Interviewer: The target is large ribosomal subunit protein eL30: MVKKVTQDNIQSKLALVMRSGKATLGYKSTIKAIRNGTAKLVFISNNCPTVRKSEIEYYASLAQISIHHFVGSNVELGTACGKYHRCSTMAILDAGDSDILKTE

The starting design is a 70-residue minibinder: PVEPRVEIERIRIRDGLAYLAVRRTFRSGRTRTLRLIEETADAEEAIRRALRSAMPVIAFGDRVDALLAQ

Predicted structure:
């Protein structure tokens, strides 16, 4: 119950980011956004390979960027971002009208 | 050389999410704090998840530190 409600809220907030804001999807682009200082928040799917996850988390800690451990798989994260492909990692660059960043 | 450590500096539960600050100490003696958001309102589960994933990040950071010292 609580898990489903929370995930539905996160999915809605991500959809609003994709509609009104800016995000980049994929491992390489997520790393670049962290290094460039443009990433505001990073999502990692529950099935992201451990090597990629640890690298992203290391760089995010250097840049003081929060990591959201998405409870769903790379299929579910891709769908939450409004895409027809899997997404193991993504970075929010501009939240637009979404309040996804305000709960930090 | 310093022994690696993982410490939970703070945890806050709000709206079904756990916000954690996880301090990691690398073998070089460096510390870095990672801000995590876990999709659970259960503080023990959130801490367990954060600790479980911390050692690969420490190993990666130790490798980076070793390369930079060369």
């Amino acid at each position: 119950m609580v898990k489903k409600v929370t995930q539905d809220n996160i999915q809605s907030k991500l959809a609003l980011v994709m509609r009104s804001g800016k995000a980049t999807l994929g491992y390489k682009s997520t790393i670049k956004a962290i290094r460039n200082g443009t990433a505001k928040l990073v999502f990692i799917s529950n099935n992201c390979p451990t090597v990629r996850k640890s690298e992203i988390e290391y760089y995010a800690s250097l840049a003081q960027i929060s990591i959201h451990h998405f409870v769903g798989s790379n299929v579910e994260l891709g769908t939450a971002c409004g895409k027809y492909h899997r997404c193991s990692t993504m970075a929010i660059l501009d939240a637009g009208d979404s309040d996804i960043l305000k709960t930090e | 050389p310093v022994e690696p450590r993982v410490e939970i500096e703070r945890i806050r539960i709000r709206d079904g999410l756990a916000y954690l600050a996880v301090r990691r100490t690398f073998r070089s003696g460096r510390t870095r704090t990672l801000r995590l958001i876990e999709e659970t309102a259960d503080a023990e589960e959130a801490i367990r998840r954060a600790l479980r994933s911390a050692m690969p990040v420490i190993a990666f950071g130790d490798r980076v530190d070793a390369l930079l010292a060369q």

Designer: However plausible they seem, all structures and binding effects here are predictions, not measurements.

Interviewer: The first variant makes the binder swaps Leu17Ala in strand 2, and Val57Thr and Val64Ala in the helix. Leu17 rests on target Thr6, Val57 on target Ser54, Glu57 and Tyr58, and Val64 grazes that tyrosine. Is this positive, negative or null for affinity?

Designer: Null, the prediction says, so the starting design remains the running best. Thr57 keeps valine's contacts and adds a hydrogen bond to target Glu57. Ala64 settles against target Tyr58, while Ala17 nearly loses target Thr6. Small gains and losses may cancel.

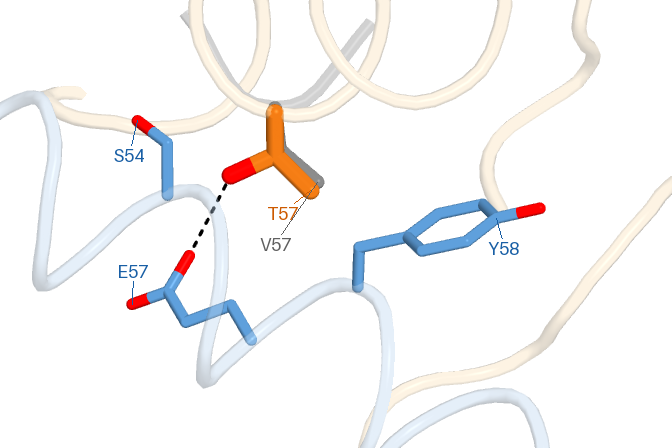
Val57Thr beside target Ser54, Glu57 and Tyr58, with the old side chain gray, the new one orange and target residues blue. These views use one predicted model apiece and draw its polar contacts as dashes; a bond that most other predictions lack is treated as absent in the text.

Interviewer: Binder Ile37, in strand 3, pairs its backbone with target Ile67 and His69 and touches target His68 and Glu104. Would Ile37Lys tighten or loosen the grip?

Designer: Neither, as modelled, and the swap is dropped. Lysine loses target Glu104 but keeps His68 and the backbone hydrogen bonds. Those bonds need no particular side chain, which may explain the tolerance.

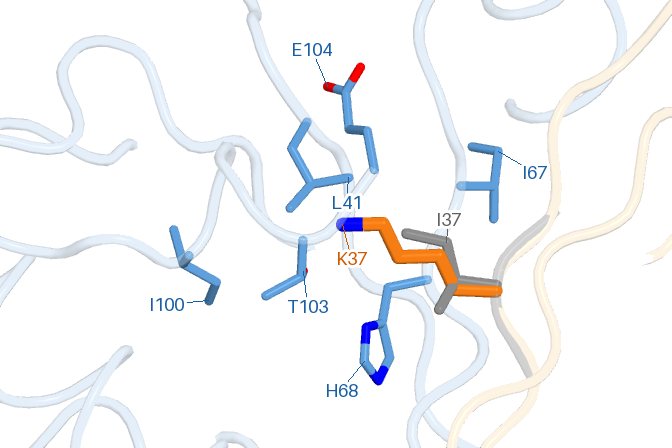
Ile37Lys with target Ile67, His68 and Glu104.

Interviewer: In a binder loop, Glu39 hydrogen-bonds to target His68 and the Val71 backbone, and lies against target Phe70. If I order Glu39Lys, should I expect better or worse binding than the running best?

Designer: Far worse; predicted binding drops sharply. No reliable bound arrangement emerges. Glutamate's carboxylate accepts hydrogen bonds, whereas lysine's amine donates them and has the opposite charge, so an anchor is probably lost.

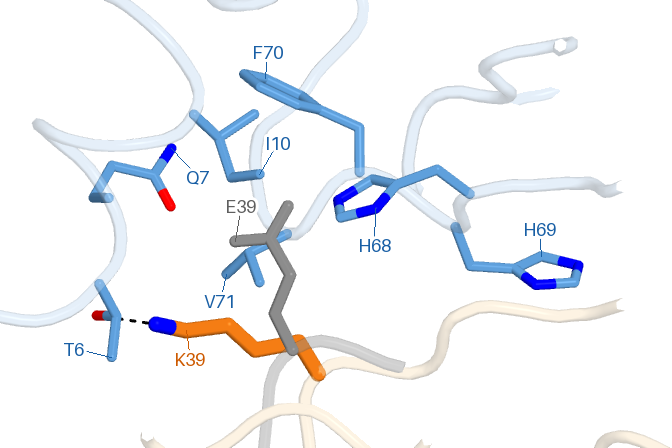
Glu39Lys with target His68, Phe70 and Val71.

Interviewer: Binder Arg12, in strand 1, brushes target Thr103 and Glu104, and Arg24, in strand 2, brushes target Glu57. The helix's Phe60 covers target Glu55, Tyr58 and Tyr59. What is the expected outcome of Arg12Lys, Arg24His and Phe60Asn?

Designer: Probably unchanged binding, so none is kept. Lys12 skims target Glu104, His24 has no lasting contact, and Asn60 only grazes target Thr50 and Ser54. Binder Phe26 and Arg30 also let go of target Tyr58. Binder Leu17 gains some packing, but the contacts don't really explain why these losses cost so little.

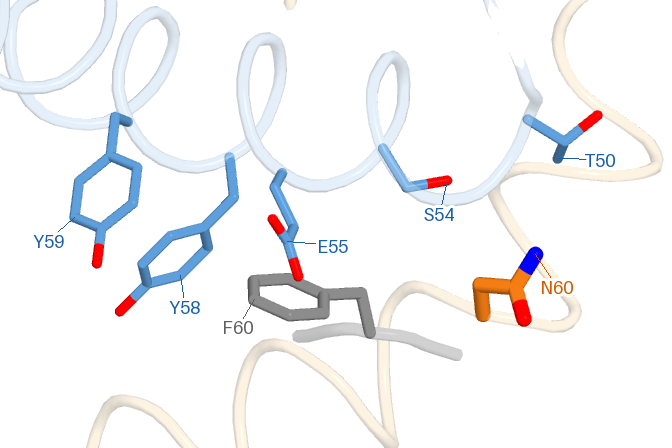
Phe60Asn with target Thr50, Ser54, Glu55, Tyr58 and Tyr59.

Interviewer: Binder Tyr19, in strand 2, touches and hydrogen-bonds to target Thr103. How would you characterise the impact of Tyr19Phe on the bound state?

Designer: It is predicted to be slightly stabilised, making this the running best. Without its hydroxyl, the ring gives up the hydrogen bond and leans on target Glu104. That bond may have been worth little in competition with water.

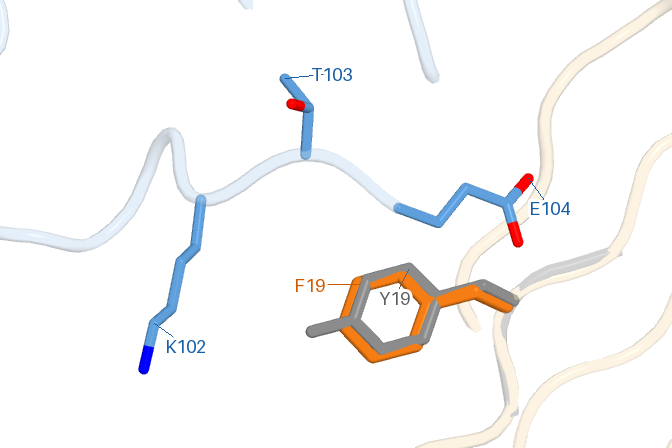
Tyr19Phe with target Lys102, Thr103 and Glu104.

Interviewer: Binder Glu38, in strand 3, lies against target His69 and hydrogen-bonds to it. What happens to binding with Glu38Leu?

Designer: Computed binding goes up slightly, and Leu38 joins Phe19 in the running best. Leucine keeps the packing without the hydrogen bond. A nonpolar side chain may cover the histidine ring at a lower cost in shed water.

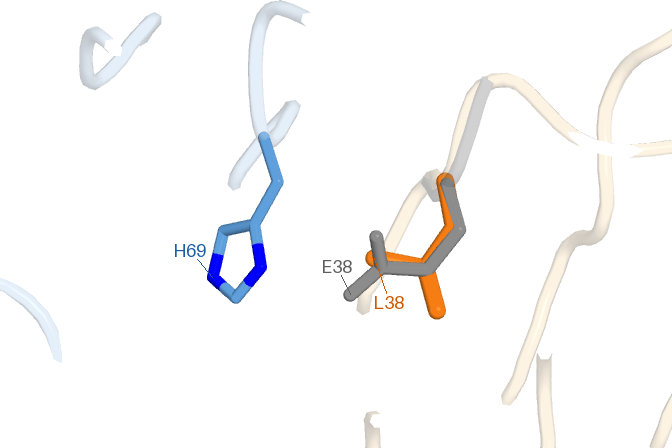
Glu38Leu beside target His69.

Interviewer: Binder Pro4, in a loop, has no regular target contact. Arg24 now hydrogen-bonds to target Ser61, and Arg32, in strand 3, touches target Leu62. How do you rate Pro4Arg, Arg24Met and Arg32Gln for affinity?

Designer: Positive, by prediction, and all three enter the running best. Gln32 keeps target Leu62, packs against target Tyr58, and hydrogen-bonds to its backbone and to target Ser61. Met24 just reaches that serine, and Arg4 stays clear. Binder Ser53 also gains a hydrogen bond to target Glu57. The new polar contacts may help, but no single swap can take the credit.

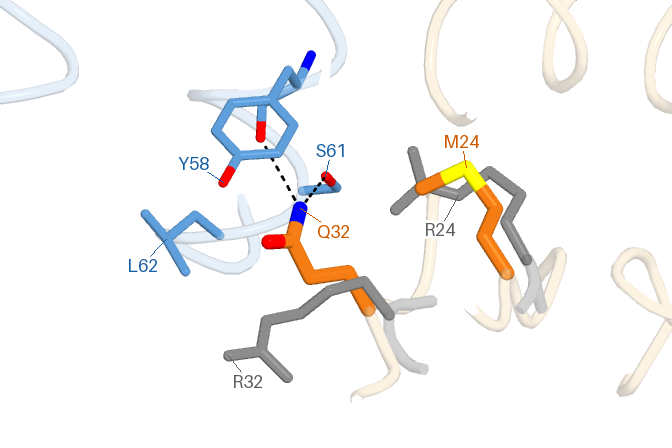
Arg32Gln and Arg24Met with target Tyr58, Ser61 and Leu62.

Interviewer: Binder Asp15, in a loop, grazes target Thr6. In strand 3, Arg30 hydrogen-bonds to target Tyr58, and Leu36 sits on target Ile67 and His69. Would Asp15Asn, Arg30Ile and Leu36Ser tighten or loosen the grip?

Designer: Neither is expected, so the running best stands. Asn15 still grazes its threonine, Ile30 disengages, and Ser36 retains only a trace of leucine's contacts. Neither Arg30 nor Leu36 appears essential in this combination.

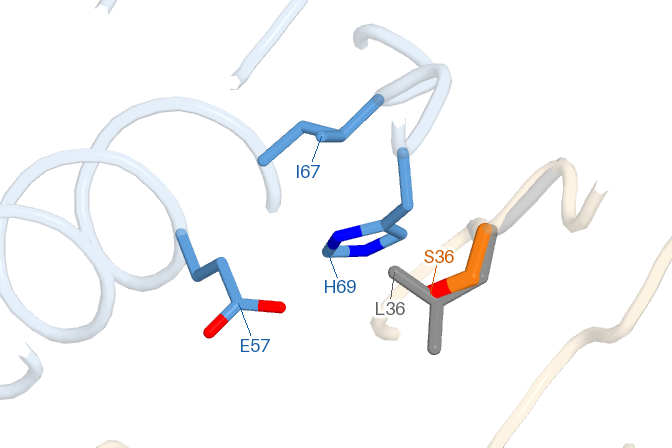
Leu36Ser with target Glu57, Ile67 and His69.

Interviewer: Pro56, in the binder's helix, meets target Thr50. Does Pro56His bind better or worse than the running best?

Designer: About the same in the prediction, so proline stays. Histidine meets the same threonine, suggesting that this spot has room for a larger ring without rewarding it.

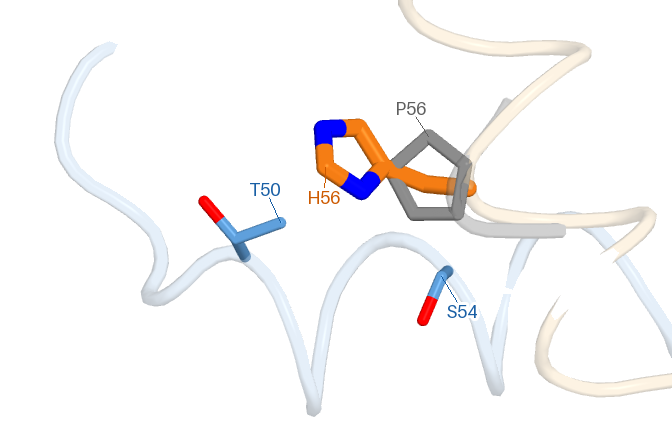
Pro56His with target Thr50 and Ser54.

Interviewer: Binder Phe26, in strand 2, presses against target Tyr58. What outcome is expected from Phe26Leu?

Designer: Greatly diminished binding is predicted. Leucine makes no stable contact, and binder Arg30 and Gln32 lose their hold on that tyrosine too. The aromatic ring may organise this patch, although the Phe26 contact vanished harmlessly in the variant containing Phe60Asn, so its loss alone doesn't explain the drop.

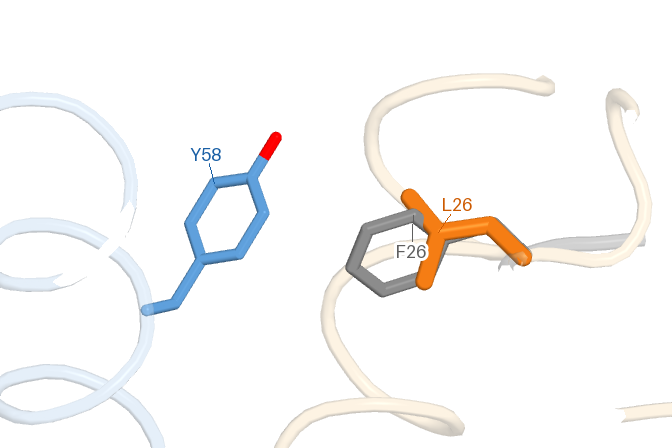
Phe26Leu beside target Tyr58.

Interviewer: Take Met24Asn, Gln32Tyr and Ile37Thr. Met24 skims target Ser61, Gln32 engages target Tyr58, Ser61 and Leu62, and Ile37 supplements its backbone pairing by touching target Ser66, His68 and Glu104. How is the bound state affected?

Designer: It is strongly destabilised in the model, and the swaps are discarded. The binder finds no convincing placement, so I can't describe new contacts or single out a cause.

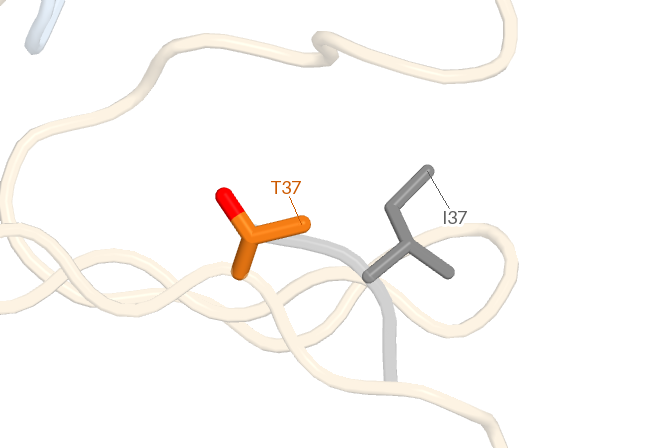
Close-up of the binder swap Ile37Thr.

Interviewer: What happens with Phe26Gly, Glu39Met and Val57Trp? Phe26 and Val57 both touch target Tyr58, while Glu39 bonds to target His68 and Val71.

Designer: Predicted binding falls steeply, leaving no trustworthy complex. Glycine removes the ring, methionine lacks the carboxylate, and tryptophan may crowd the target's helix. Any of these could contribute, and the first two fit the earlier single swaps.

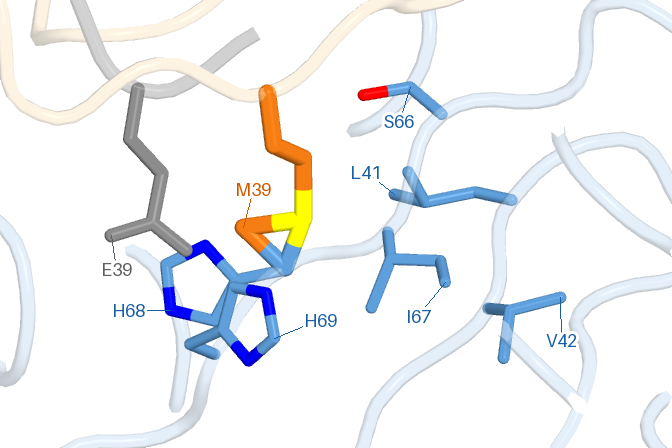
Glu39Met with target Ile67, His68 and His69.

Interviewer: Now rate Gln32Val, Ile37Gln and Val64Ile. Gln32 bonds to target Tyr58 and Ser61, Ile37 pairs with the target's strand, and Val64 lightly meets target Tyr58.

Designer: Strongly negative for predicted affinity, with the docking left uncertain. Valine cannot make glutamine's side-chain hydrogen bonds, and Gln37 replaces a nonpolar surface, but their effects can't be separated from each other or from Val64Ile.

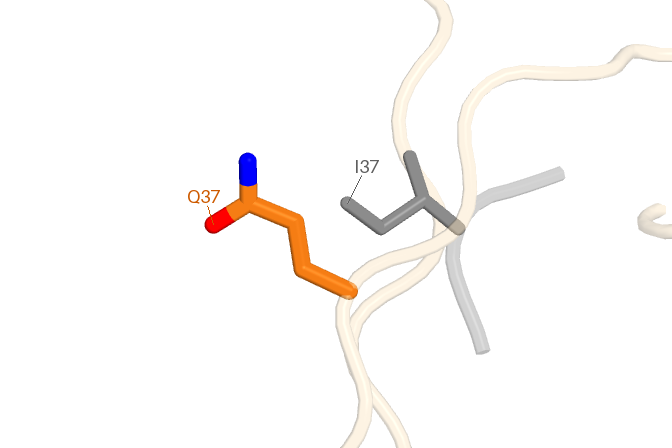
Close-up of the binder swap Ile37Gln.

Interviewer: Binder Val57 nestles among target Ser54, Glu57 and Tyr58. Would Val57Leu tighten or loosen the grip?

Designer: Loosen it slightly, as computed, so valine stays. Leucine touches the same residues, but binder Phe26 loses target Tyr58, and strand 3 loses some packing. Extra bulk may nudge the binder aside, consistent with the valine-sized threonine being tolerated earlier.

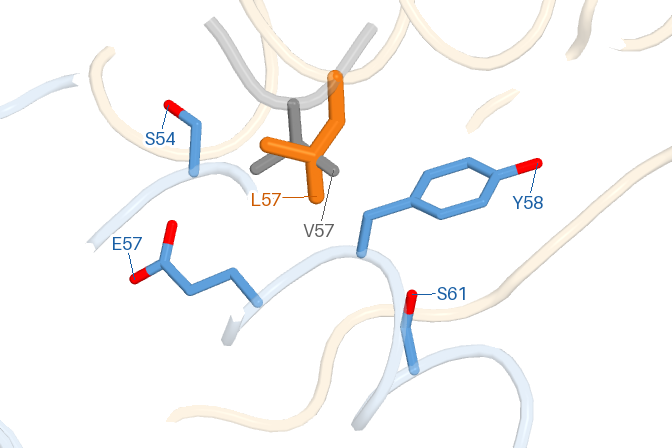
Val57Leu with target Ser54, Glu57, Tyr58 and Ser61.

Interviewer: I'm considering Thr33Leu, Leu34Tyr and Ile37Asp, all in strand 3. Thr33 brushes target Ser61 and Gln64, Leu34 rests on target Glu57 and Ser61, and Ile37 on target Ser66, His68 and Glu104. Better or worse?

Designer: Far worse, by prediction, with no dependable binding geometry. Aspartate favours strands poorly and might repel target Glu104, while tyrosine might not fit leucine's space. These remain guesses.

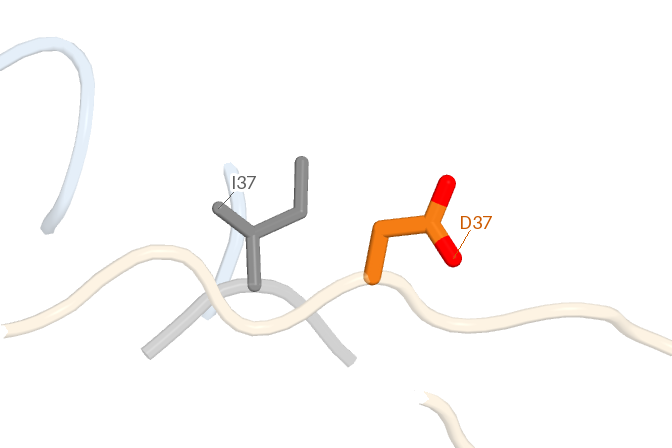
Close-up of the binder swap Ile37Asp.

Interviewer: Binder Gln32 hydrogen-bonds to target Ser61 and the Tyr58 backbone, and touches target Leu62. What is expected from reverting it with Gln32Arg?

Designer: Probably unchanged binding, so glutamine stays. Arginine keeps only target Leu62, while binder Arg10 gains a salt bridge to target Glu104. That may compensate, or glutamine's bonds may matter little. Either way, the earlier predicted gain can't be assigned to Gln32 alone.

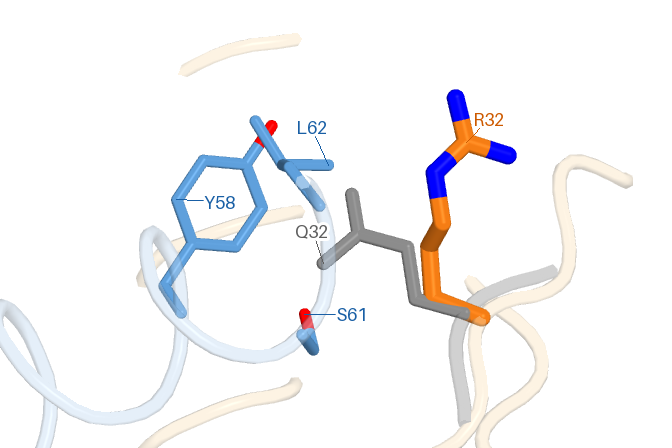
Gln32Arg with target Tyr58, Ser61 and Leu62.

Interviewer: Binder Arg14, in strand 1, grazes target Lys102 and Thr103. Glu39 holds target His68, Phe70 and Val71, and Phe60 covers target Glu55, Tyr58 and Tyr59. What do Arg14Lys, Glu39Ser and Phe60Tyr do to the bound state?

Designer: The modelled state is greatly destabilised, with no well-defined interface. I suspect the missing carboxylate, since every variant replacing Glu39 fares badly, though the serine swap isn't isolated here.

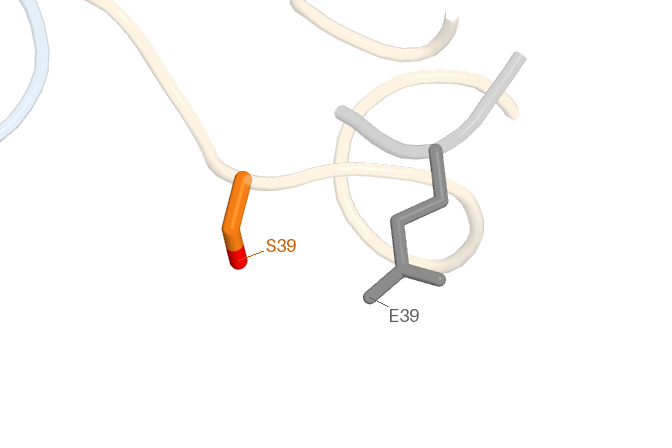
Close-up of the binder swap Glu39Ser.

Interviewer: What happens with Gln32Asn, Ser53Gln and Pro56Asn? Gln32 contacts target Tyr58, Ser61 and Leu62. In the binder's helix, Ser53 bonds to target Glu57 and Pro56 touches target Thr50.

Designer: Predicted binding stays put, as does the running best. Gln53 reaches target Lys53 and hydrogen-bonds to target Ser54 and Glu57. However, Asn32 keeps only the bond to target Ser61, and Asn56 merely skims target Thr50 and Ser54. The changes plausibly offset each other.

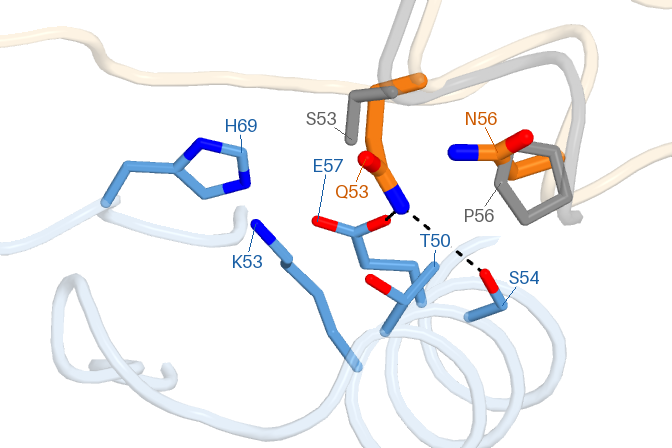
Ser53Gln and Pro56Asn with target Thr50, Lys53, Ser54 and Glu57.

Interviewer: Which design comes out best overall?

Designer: The one carrying Tyr19Phe, Glu38Leu, Pro4Arg, Arg24Met and Arg32Gln, which is predicted to bind far better than the start: PVERRVEIERIRIRDGLAFLAVRMTFRSGRTQTLRLILETADAEEAIRRALRSAMPVIAFGDRVDALLAQ

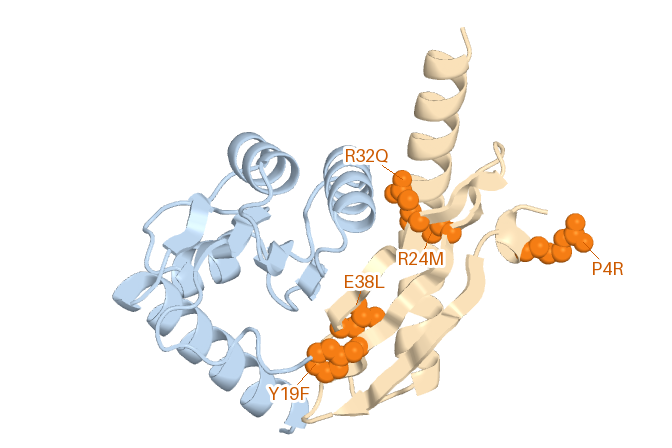
The final complex, with the target pale blue, the binder pale orange and side chains that differ from the start as orange spheres.

Interviewer: What does this target want from a binder?

Designer: The predictions favour a strand whose backbone, at binder positions 35 and 37, pairs with target Ile67 and His69. They favour glutamate at 39 to bond with target His68 and Val71, and an aromatic ring at 26 and a compact side chain at 57 against target Tyr58. Nonpolar Phe19 and Leu38 each add a little, even at the cost of a hydrogen bond.

Binder position 32 accepts glutamine or arginine, and 56 is tolerant. Position 37 takes isoleucine or lysine, but combinations placing threonine, glutamine or aspartate there fare badly. Above all, the predictions argue against replacing Glu39 or shrinking Phe26, and more mildly against enlarging Val57.